# Binding a greasy patch ringed by lysines: questions on a nanobody loop

How does a protein hold a surface that is oily in the middle and positively charged at its rim? That is the problem posed by this site on the target, a DUF4325 domain-containing protein. L68, I84 and V88 offer nonpolar surface, Y72 and F73 add aromatic rings, and K74 and K81 bring positive charge. A strand also exposes backbone that a binder can pair with.

Target: MTKIELYNYTGDFAENKDIAKDLRINCIEPNIVNDSVQLDFNNITSATQSFIHALISNVIRINGVDVLDRLYFKNCNDQIKTIINIVVDYVQDGIFIDPEDM

The binder is a nanobody, with residues counted sequentially along the chain.

Starting design: QVQLVESGGGLVQAGGSLRLSCAASGSLTRKRIMGWYRQAPGKQRELVAAITADGDTKYADSVKGRFTISRDNAKNTVYLQMNSLKPGDTAVYYCNLEQYTFVIVDEYWGQGTQVTVSS

Here is the predicted structure of the unmutated complex.
Amino acid sequence: MTKIELYNYTGDFAENKDIAKDLRINCIEPNIVNDSVQLDFNNITSATQSFIHALISNVIRINGVDVLDRLYFKNCNDQIKTIINIVVDYVQDGIFIDPEDM
Amino acid sequence: QVQLVESGGGLVQAGGSLRLSCAASGSLTRKRIMGWYRQAPGKQRELVAAITADGDTKYADSVKGRFTISRDNAKNTVYLQMNSLKPGDTAVYYCNLEQYTFVIVDEYWGQGTQVTVSS
């Protein structure tokens, strides 16, 4: 299992889509093919939907929905859990509309 | 929410035994891992033993062969049987629970119970 502590990249507010994309490409995508990845939201007080979308949507599109059996979100507050569930549901419905991630 | 209630700590002579218990209650999911961590003064908290819902176990090298983790699924309780105790086992022992709801992982900690092994 690959563990990523988001605070080390974002600070307490996870909003920067460029940071999310860098984390996706450099930390998630290389490790998700043959391993599990855990994203630790410890000390993250708030996140934007655009950050979460940039972080995970292309991972699910490229690897298929079965990747959700290997992708985990730990220590999320209620706001961040809600956003994660919204983004995951949206991607599972087959709507991958973020021009910046294409 | 989840509550963890620990019991069984105390003072024991070297070579003795103790049994720790941790009962979980509240909104429990089927997919969960329970275990014990310990923290001695001036040291980092370390994993002692963990057990999955399916009964798979993991132990720290320092306790293998002396400690046994087990669970009672009907009571949502895990036990740590600690045999052949050494002064180096002196620590606060914390119950830990990780549970999985789809992609979400929630973690809970007990209050800690002191184990003191005198030489």

Its CDR3 loop makes the modelled contacts. F102, V103 and I104 cover nonpolar surface, Y100 rests against Y72, and V105 pairs backbone to backbone with F73 and N75. E98 and E107 form salt bridges with K74, and D106 does the same with K81. Everything here is computed, structures and outcomes alike: binding is judged in silico from a model's view of the interface, and nothing has been measured.

Each design below is compared with the template, meaning the best design so far.

## Y100->W

Would one anticipate the Y100->W variant to bind the target less well than the template?

Prediction: Yes, weaker binding is anticipated. The binder's Y100 lies against the target's Y72, and W100 does too. One aromatic ring replaces another and the listed contact survives, so the contacts don't explain the loss. The template keeps Y100.

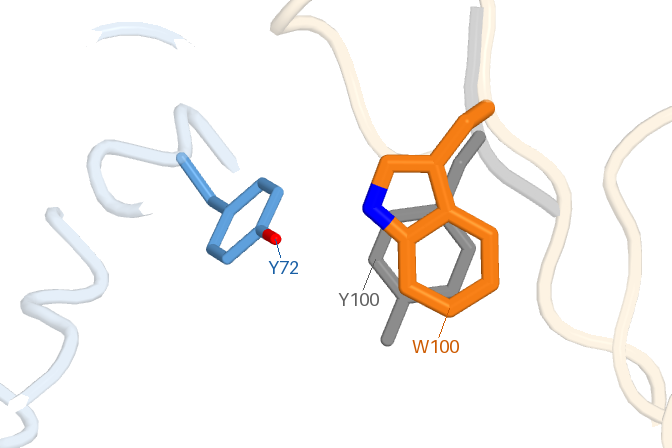
Y100->W beside the target's Y72, with the old side chain gray, the new one orange and the target blue. Each close-up shows one of several predicted models, with close polar atoms joined by dashes; some don't hold up in repeat predictions, and the text doesn't count them.

## I104->F

Tell me whether the I104->F variant gains or loses affinity for the target.

Prediction: It gains affinity. I104 touches K81 and I84 on the target; F104 keeps both and reaches F73 and N85 as well. Elsewhere, the binder's F102 gives up V88 but stays on L68. A likely reason for the gain is the larger, aromatic side chain, which covers more of the patch. F104 joins the template.

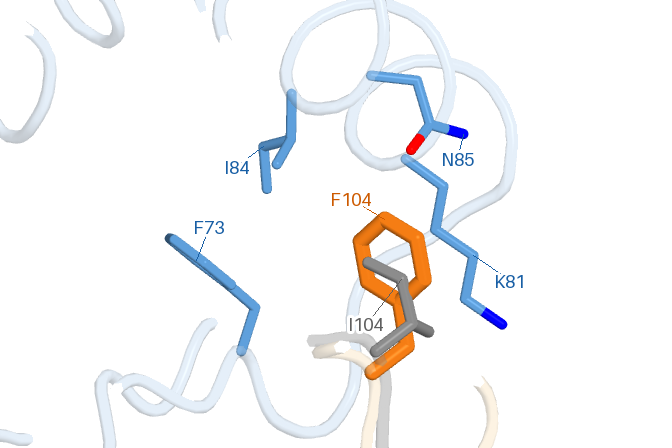
I104->F with the target's F73, K81, I84 and N85.

## F102->S + D106->K + E107->N

Might the F102->S + D106->K + E107->N variant be expected to bind the target more poorly?

Prediction: Yes, much poorer binding is expected. In the template, F102 covers L68, D106 pairs with K81, and E107 both lies along K74 and forms a salt bridge with it. For the variant, the model finds no placement it trusts. The mutations remove a nonpolar ring and two negative charges, and one of them sets a lysine where K81 had an acid, so repulsion may contribute. The share of each is unknown. The template stands.

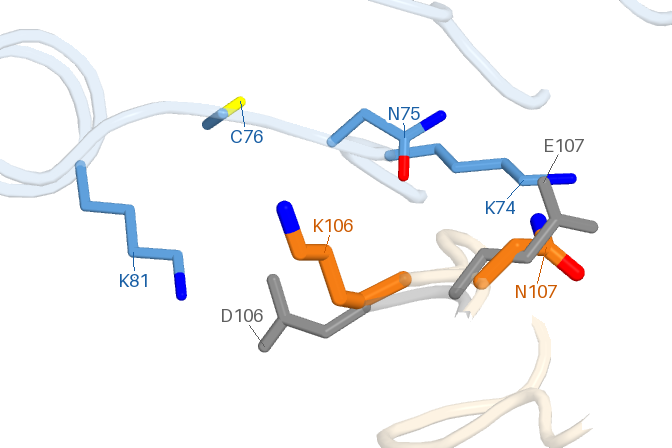
D106->K and E107->N, laid onto the earlier design's pose, near the target's K74, N75, C76 and K81.

## F104->N + V105->L + E107->T

Does F104->N + V105->L + E107->T help or hurt?

Prediction: Hurts, and badly. F104 spans F73, K81, I84 and N85; V105 touches Y72 and K74 while its backbone pairs with F73 and N75; E107 holds K74. None of these contacts can be relied on in the variant, whose pose is uncertain. Replacing a large nonpolar ring with a small polar side chain probably costs something, but the design can't separate that from the other two mutations. Nothing is carried forward.

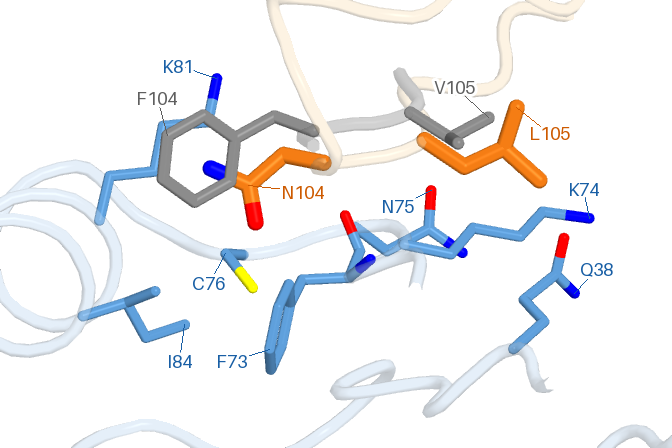
F104->N and V105->L, laid onto the earlier design's pose, near the target's Q38, F73, K74, N75, C76, K81 and I84.

## V105->F

Does V105->F hurt the binder's binding?

Prediction: Yes, it hurts predicted binding severely. This time a single mutation is responsible. V105 sits against the target's Y72 and K74, with its backbone paired to F73 and N75, and with F105 the model loses a dependable pose. Phenylalanine is much bulkier than valine, so a plausible reading is that it doesn't fit here. V105 remains.

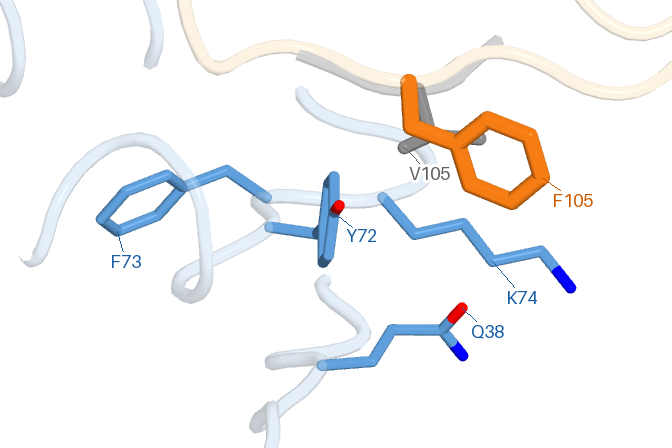
V105->F with the target's Q38, Y72, F73 and K74.

## E107->Q

How's binding affected by E107->Q?

Prediction: Negatively. Q107 still lies along the target's K74, but the salt bridge is gone. Glutamine is close to glutamate in size and lacks its charge, so the lost charge pairing is the likely cause. E107 stays in the template.

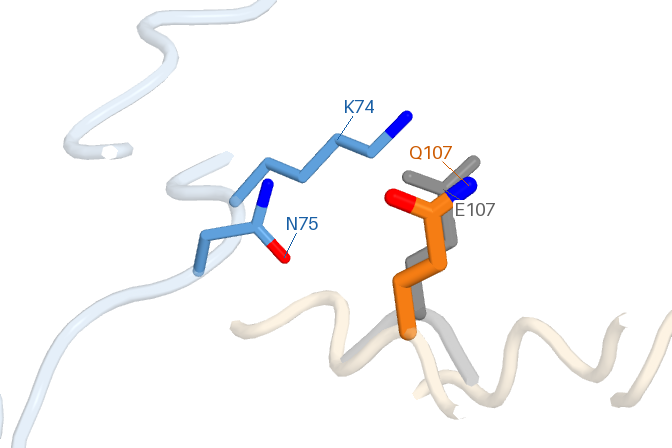
E107->Q with the target's K74 and N75.

## E98->I + V105->I + D106->E

Would one anticipate the E98->I + V105->I + D106->E variant to bind the target less well than the template?

Prediction: Yes, far weaker binding is anticipated. E98 pairs with K74, D106 pairs with K81, and V105 supplies the strand-like backbone pairing. The variant has no pose firm enough to read contacts from. E98->I removes a negative charge facing a lysine, which may matter, while the other two mutations are conservative in character. Still, the blame can't be divided, and the template is unchanged.

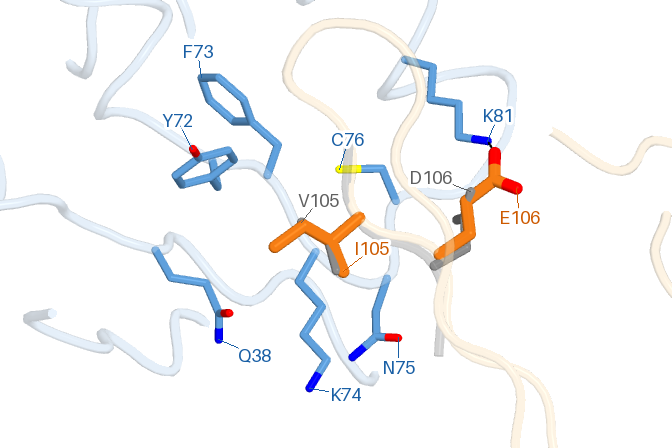
V105->I and D106->E near the target's Q38, Y72, F73, K74, N75, C76 and K81.

## E98->M + V103->T + E107->D

Tell me whether the E98->M + V103->T + E107->D variant gains or loses affinity for the target.

Prediction: It loses affinity, by a wide margin. V103 covers L68 and F73 and pairs through its backbone with F73, while E98 and E107 both form salt bridges with K74. The variant's placement is too unsure to say which of these persist. It gives up one acid and swaps a nonpolar side chain for a more polar one, either of which could weaken binding. The template holds.

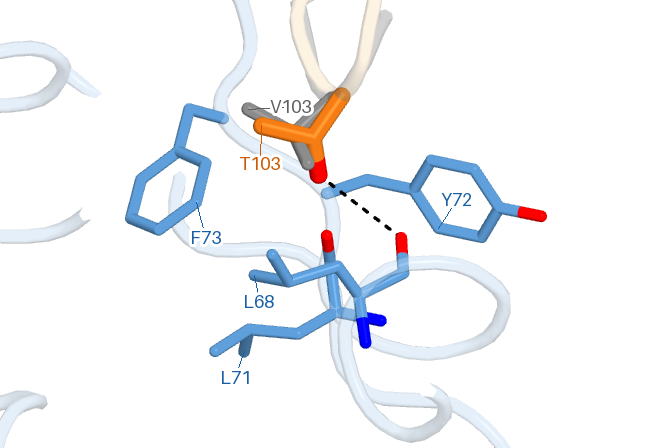
V103->T near the target's L68, L71, Y72 and F73.

## F104->Y

Might the F104->Y variant be expected to bind the target more poorly?

Prediction: Yes, poorer binding is expected. Yet Y104 keeps F104's packing against F73, K81, I84 and N85, and adds hydrogen bonds to N85 and to the backbone of K81. On contacts alone it looks like an improvement, so they don't explain the result. It is a useful warning that more hydrogen bonds need not mean better predicted binding. F104 stays.

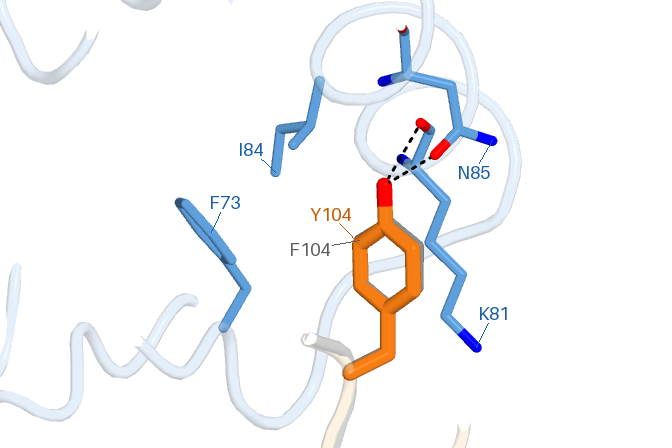
F104->Y with the target's F73, K81, I84 and N85.

## K31->Y + F104->M + V105->I

Does K31->Y + F104->M + V105->I help or hurt?

Prediction: Hurts, by a large amount. K31, in CDR1, has no lasting contact with the target in the template, whereas F104 and V105 are both central to the interface. The variant again lacks a trustworthy pose. Losing the aromatic ring at 104 may be part of the trouble, but the mutations arrive together and can't be ranked. The template is retained.

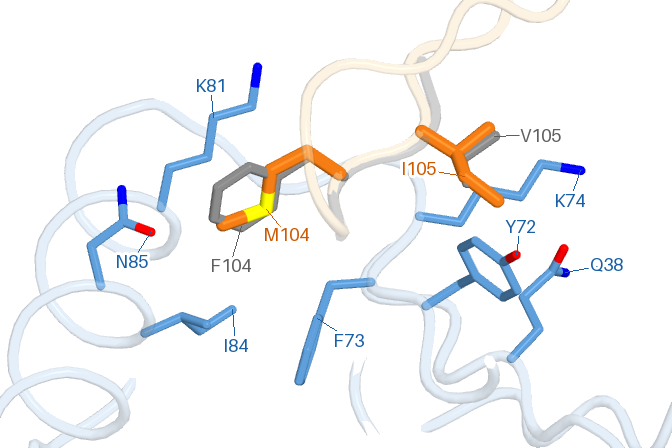
V105->I and F104->M near the target's Q38, Y72, F73, K74, K81, I84 and N85.

## F102->M

Does F102->M hurt the binder's binding?

Prediction: Yes, it hurts predicted binding greatly. F102 rests on the target's L68; M102 finds no lasting partner there. Methionine is nonpolar too, so greasiness alone seems not to be enough, and the aromatic ring probably matters. F102 remains in the template.

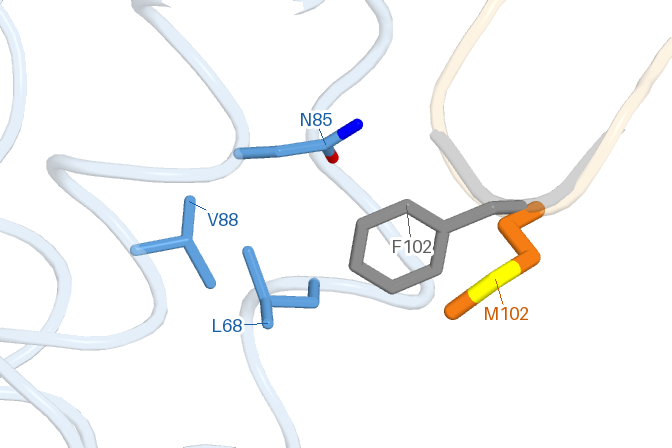
F102->M near the target's L68, N85 and V88.

## V103->Y

How's binding affected by V103->Y?

Prediction: Positively. Y103 keeps V103's contacts with L68 and F73, including the backbone pairing with F73, then extends to V88 and hydrogen-bonds to N85. In exchange, the binder's F102 lets go of L68. Tyrosine's broad ring and polar hydroxyl probably suit this mix of nonpolar and polar neighbors. Y103 joins F104 in the template.

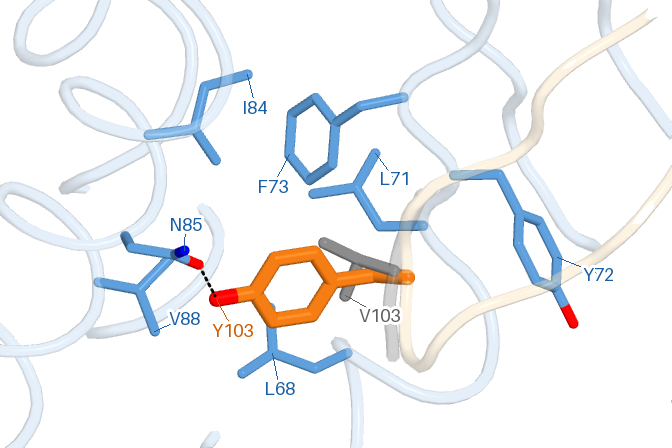
V103->Y with the target's L68, L71, Y72, F73, I84, N85 and V88.

## R32->N + E98->D + V105->I

Would one anticipate the R32->N + E98->D + V105->I variant to bind the target less well than the template?

Prediction: No; one would anticipate better binding. D98 keeps the salt bridge with K74, and I105 keeps V105's packing and backbone pairing. Position 32, in CDR1, has no lasting target contact before or after. The new feature is a hydrogen bond from the binder's unchanged K31 to Y72, which may help. Which mutation earns the gain is unresolved, and all three enter the template.

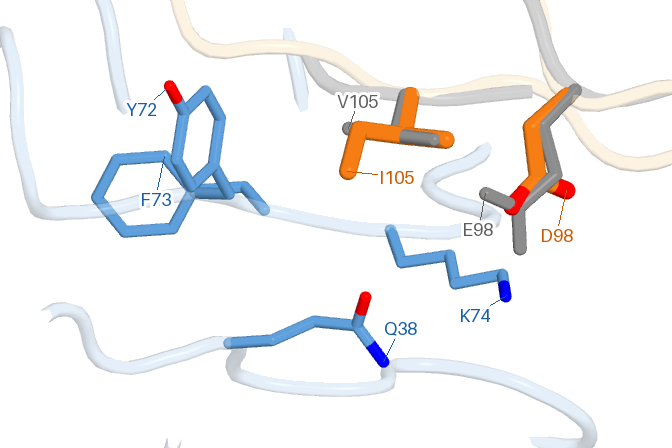
V105->I and E98->D with the target's Q38, Y72, F73 and K74.

## Y100->R + F104->I + E107->D

Tell me whether the Y100->R + F104->I + E107->D variant gains or loses affinity for the target.

Prediction: It loses affinity, heavily. R100 still lies against Y72, and D107 keeps its salt bridge with K74 but not the backbone hydrogen bond to N75 that E107 makes in this template. I104 holds only K81, and K31 loses its bond to Y72. The smaller side chain at 104 likely covers less of the patch, though the mutations share responsibility. None is kept.

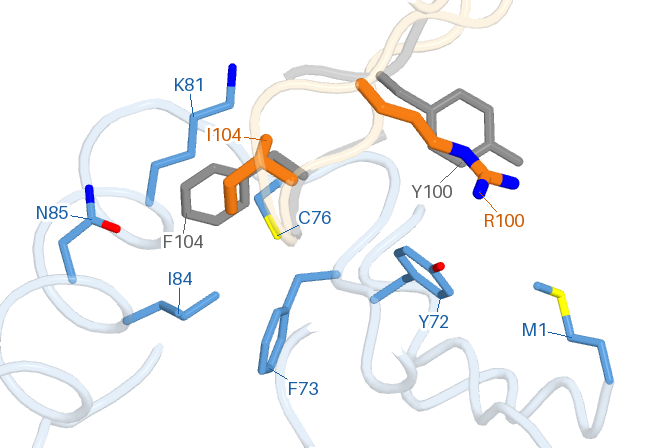
F104->I and Y100->R near the target's M1, Y72, F73, C76, K81, I84 and N85.

## E107->T

Might the E107->T variant be expected to bind the target more poorly?

Prediction: Yes, poorer binding is expected. T107 still touches K74 and hydrogen-bonds to N75, but it can't form the salt bridge. The missing negative charge is again the likely reason. E107 stays.

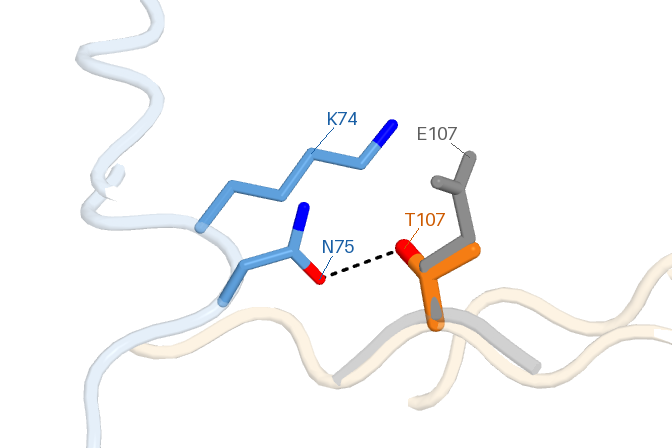
E107->T with the target's K74 and N75.

## E107->L

Does E107->L help or hurt?

Prediction: Hurts. L107 packs against K74, but both the salt bridge and the backbone hydrogen bond to N75 disappear. A nonpolar side chain offers the lysine no charge partner, which probably explains the loss. The template keeps E107.

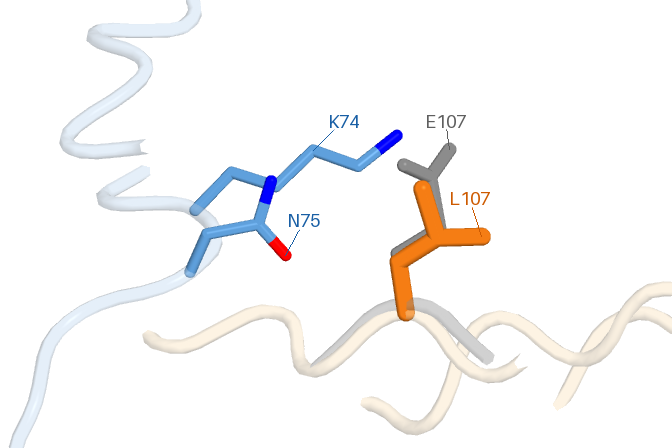
E107->L with the target's K74 and N75.

## The design that remains

The overall best is the template carrying R32->N, E98->D, V103->Y, I104->F and V105->I. Its predicted binding is far better than the starting design's, and its modelled interface is confident.

Final design: QVQLVESGGGLVQAGGSLRLSCAASGSLTRKNIMGWYRQAPGKQRELVAAITADGDTKYADSVKGRFTISRDNAKNTVYLQMNSLKPGDTAVYYCNLDQYTFYFIDEYWGQGTQVTVSS

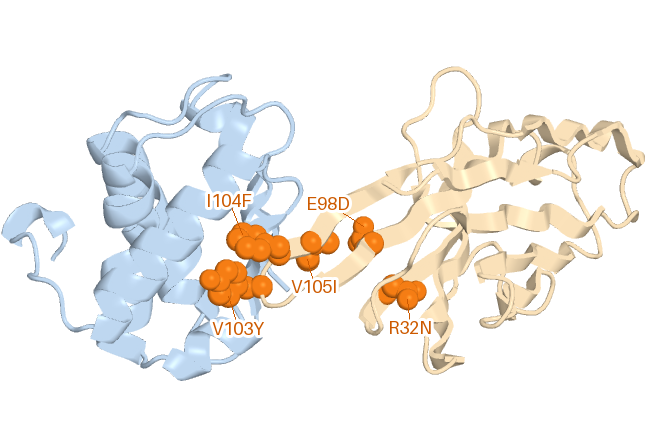
The whole final complex, target pale blue and binder pale orange, with the side chains that differ from the start as orange spheres.

## What this target wants from a binder

The predictions favor a CDR3 loop that is aromatic in its middle and acidic around it. At 104, phenylalanine suits the patch formed by F73, K81, I84 and N85: isoleucine and tyrosine each do worse in single swaps, while methionine and asparagine appear only in failed combinations. At 103, tyrosine is favored over valine, reaching L68, F73, V88 and N85. At 100, keep tyrosine against Y72, since even tryptophan is predicted to be weaker.

Position 102 favored phenylalanine over methionine, but that comparison predates Y103, after which F102 no longer shows a lasting contact. Its present importance is therefore uncertain.

At 105, a branched, modest-sized side chain such as valine or isoleucine accompanies the backbone pairing with F73 and N75. Phenylalanine there is predicted to be very damaging. Isoleucine appears in both failed and successful combinations, so its own effect is unsettled.

Around the rim, the lysines call for acids. Glutamate at 107 is the best supported, because glutamine, threonine and leucine each weaken predicted binding when tried alone. An acid at 98 facing K74 and aspartate at 106 facing K81 fit the same logic, though their replacements were tested only alongside other mutations. The predictions advise against giving up these charges, crowding position 105, or trusting an added hydrogen bond to guarantee a gain.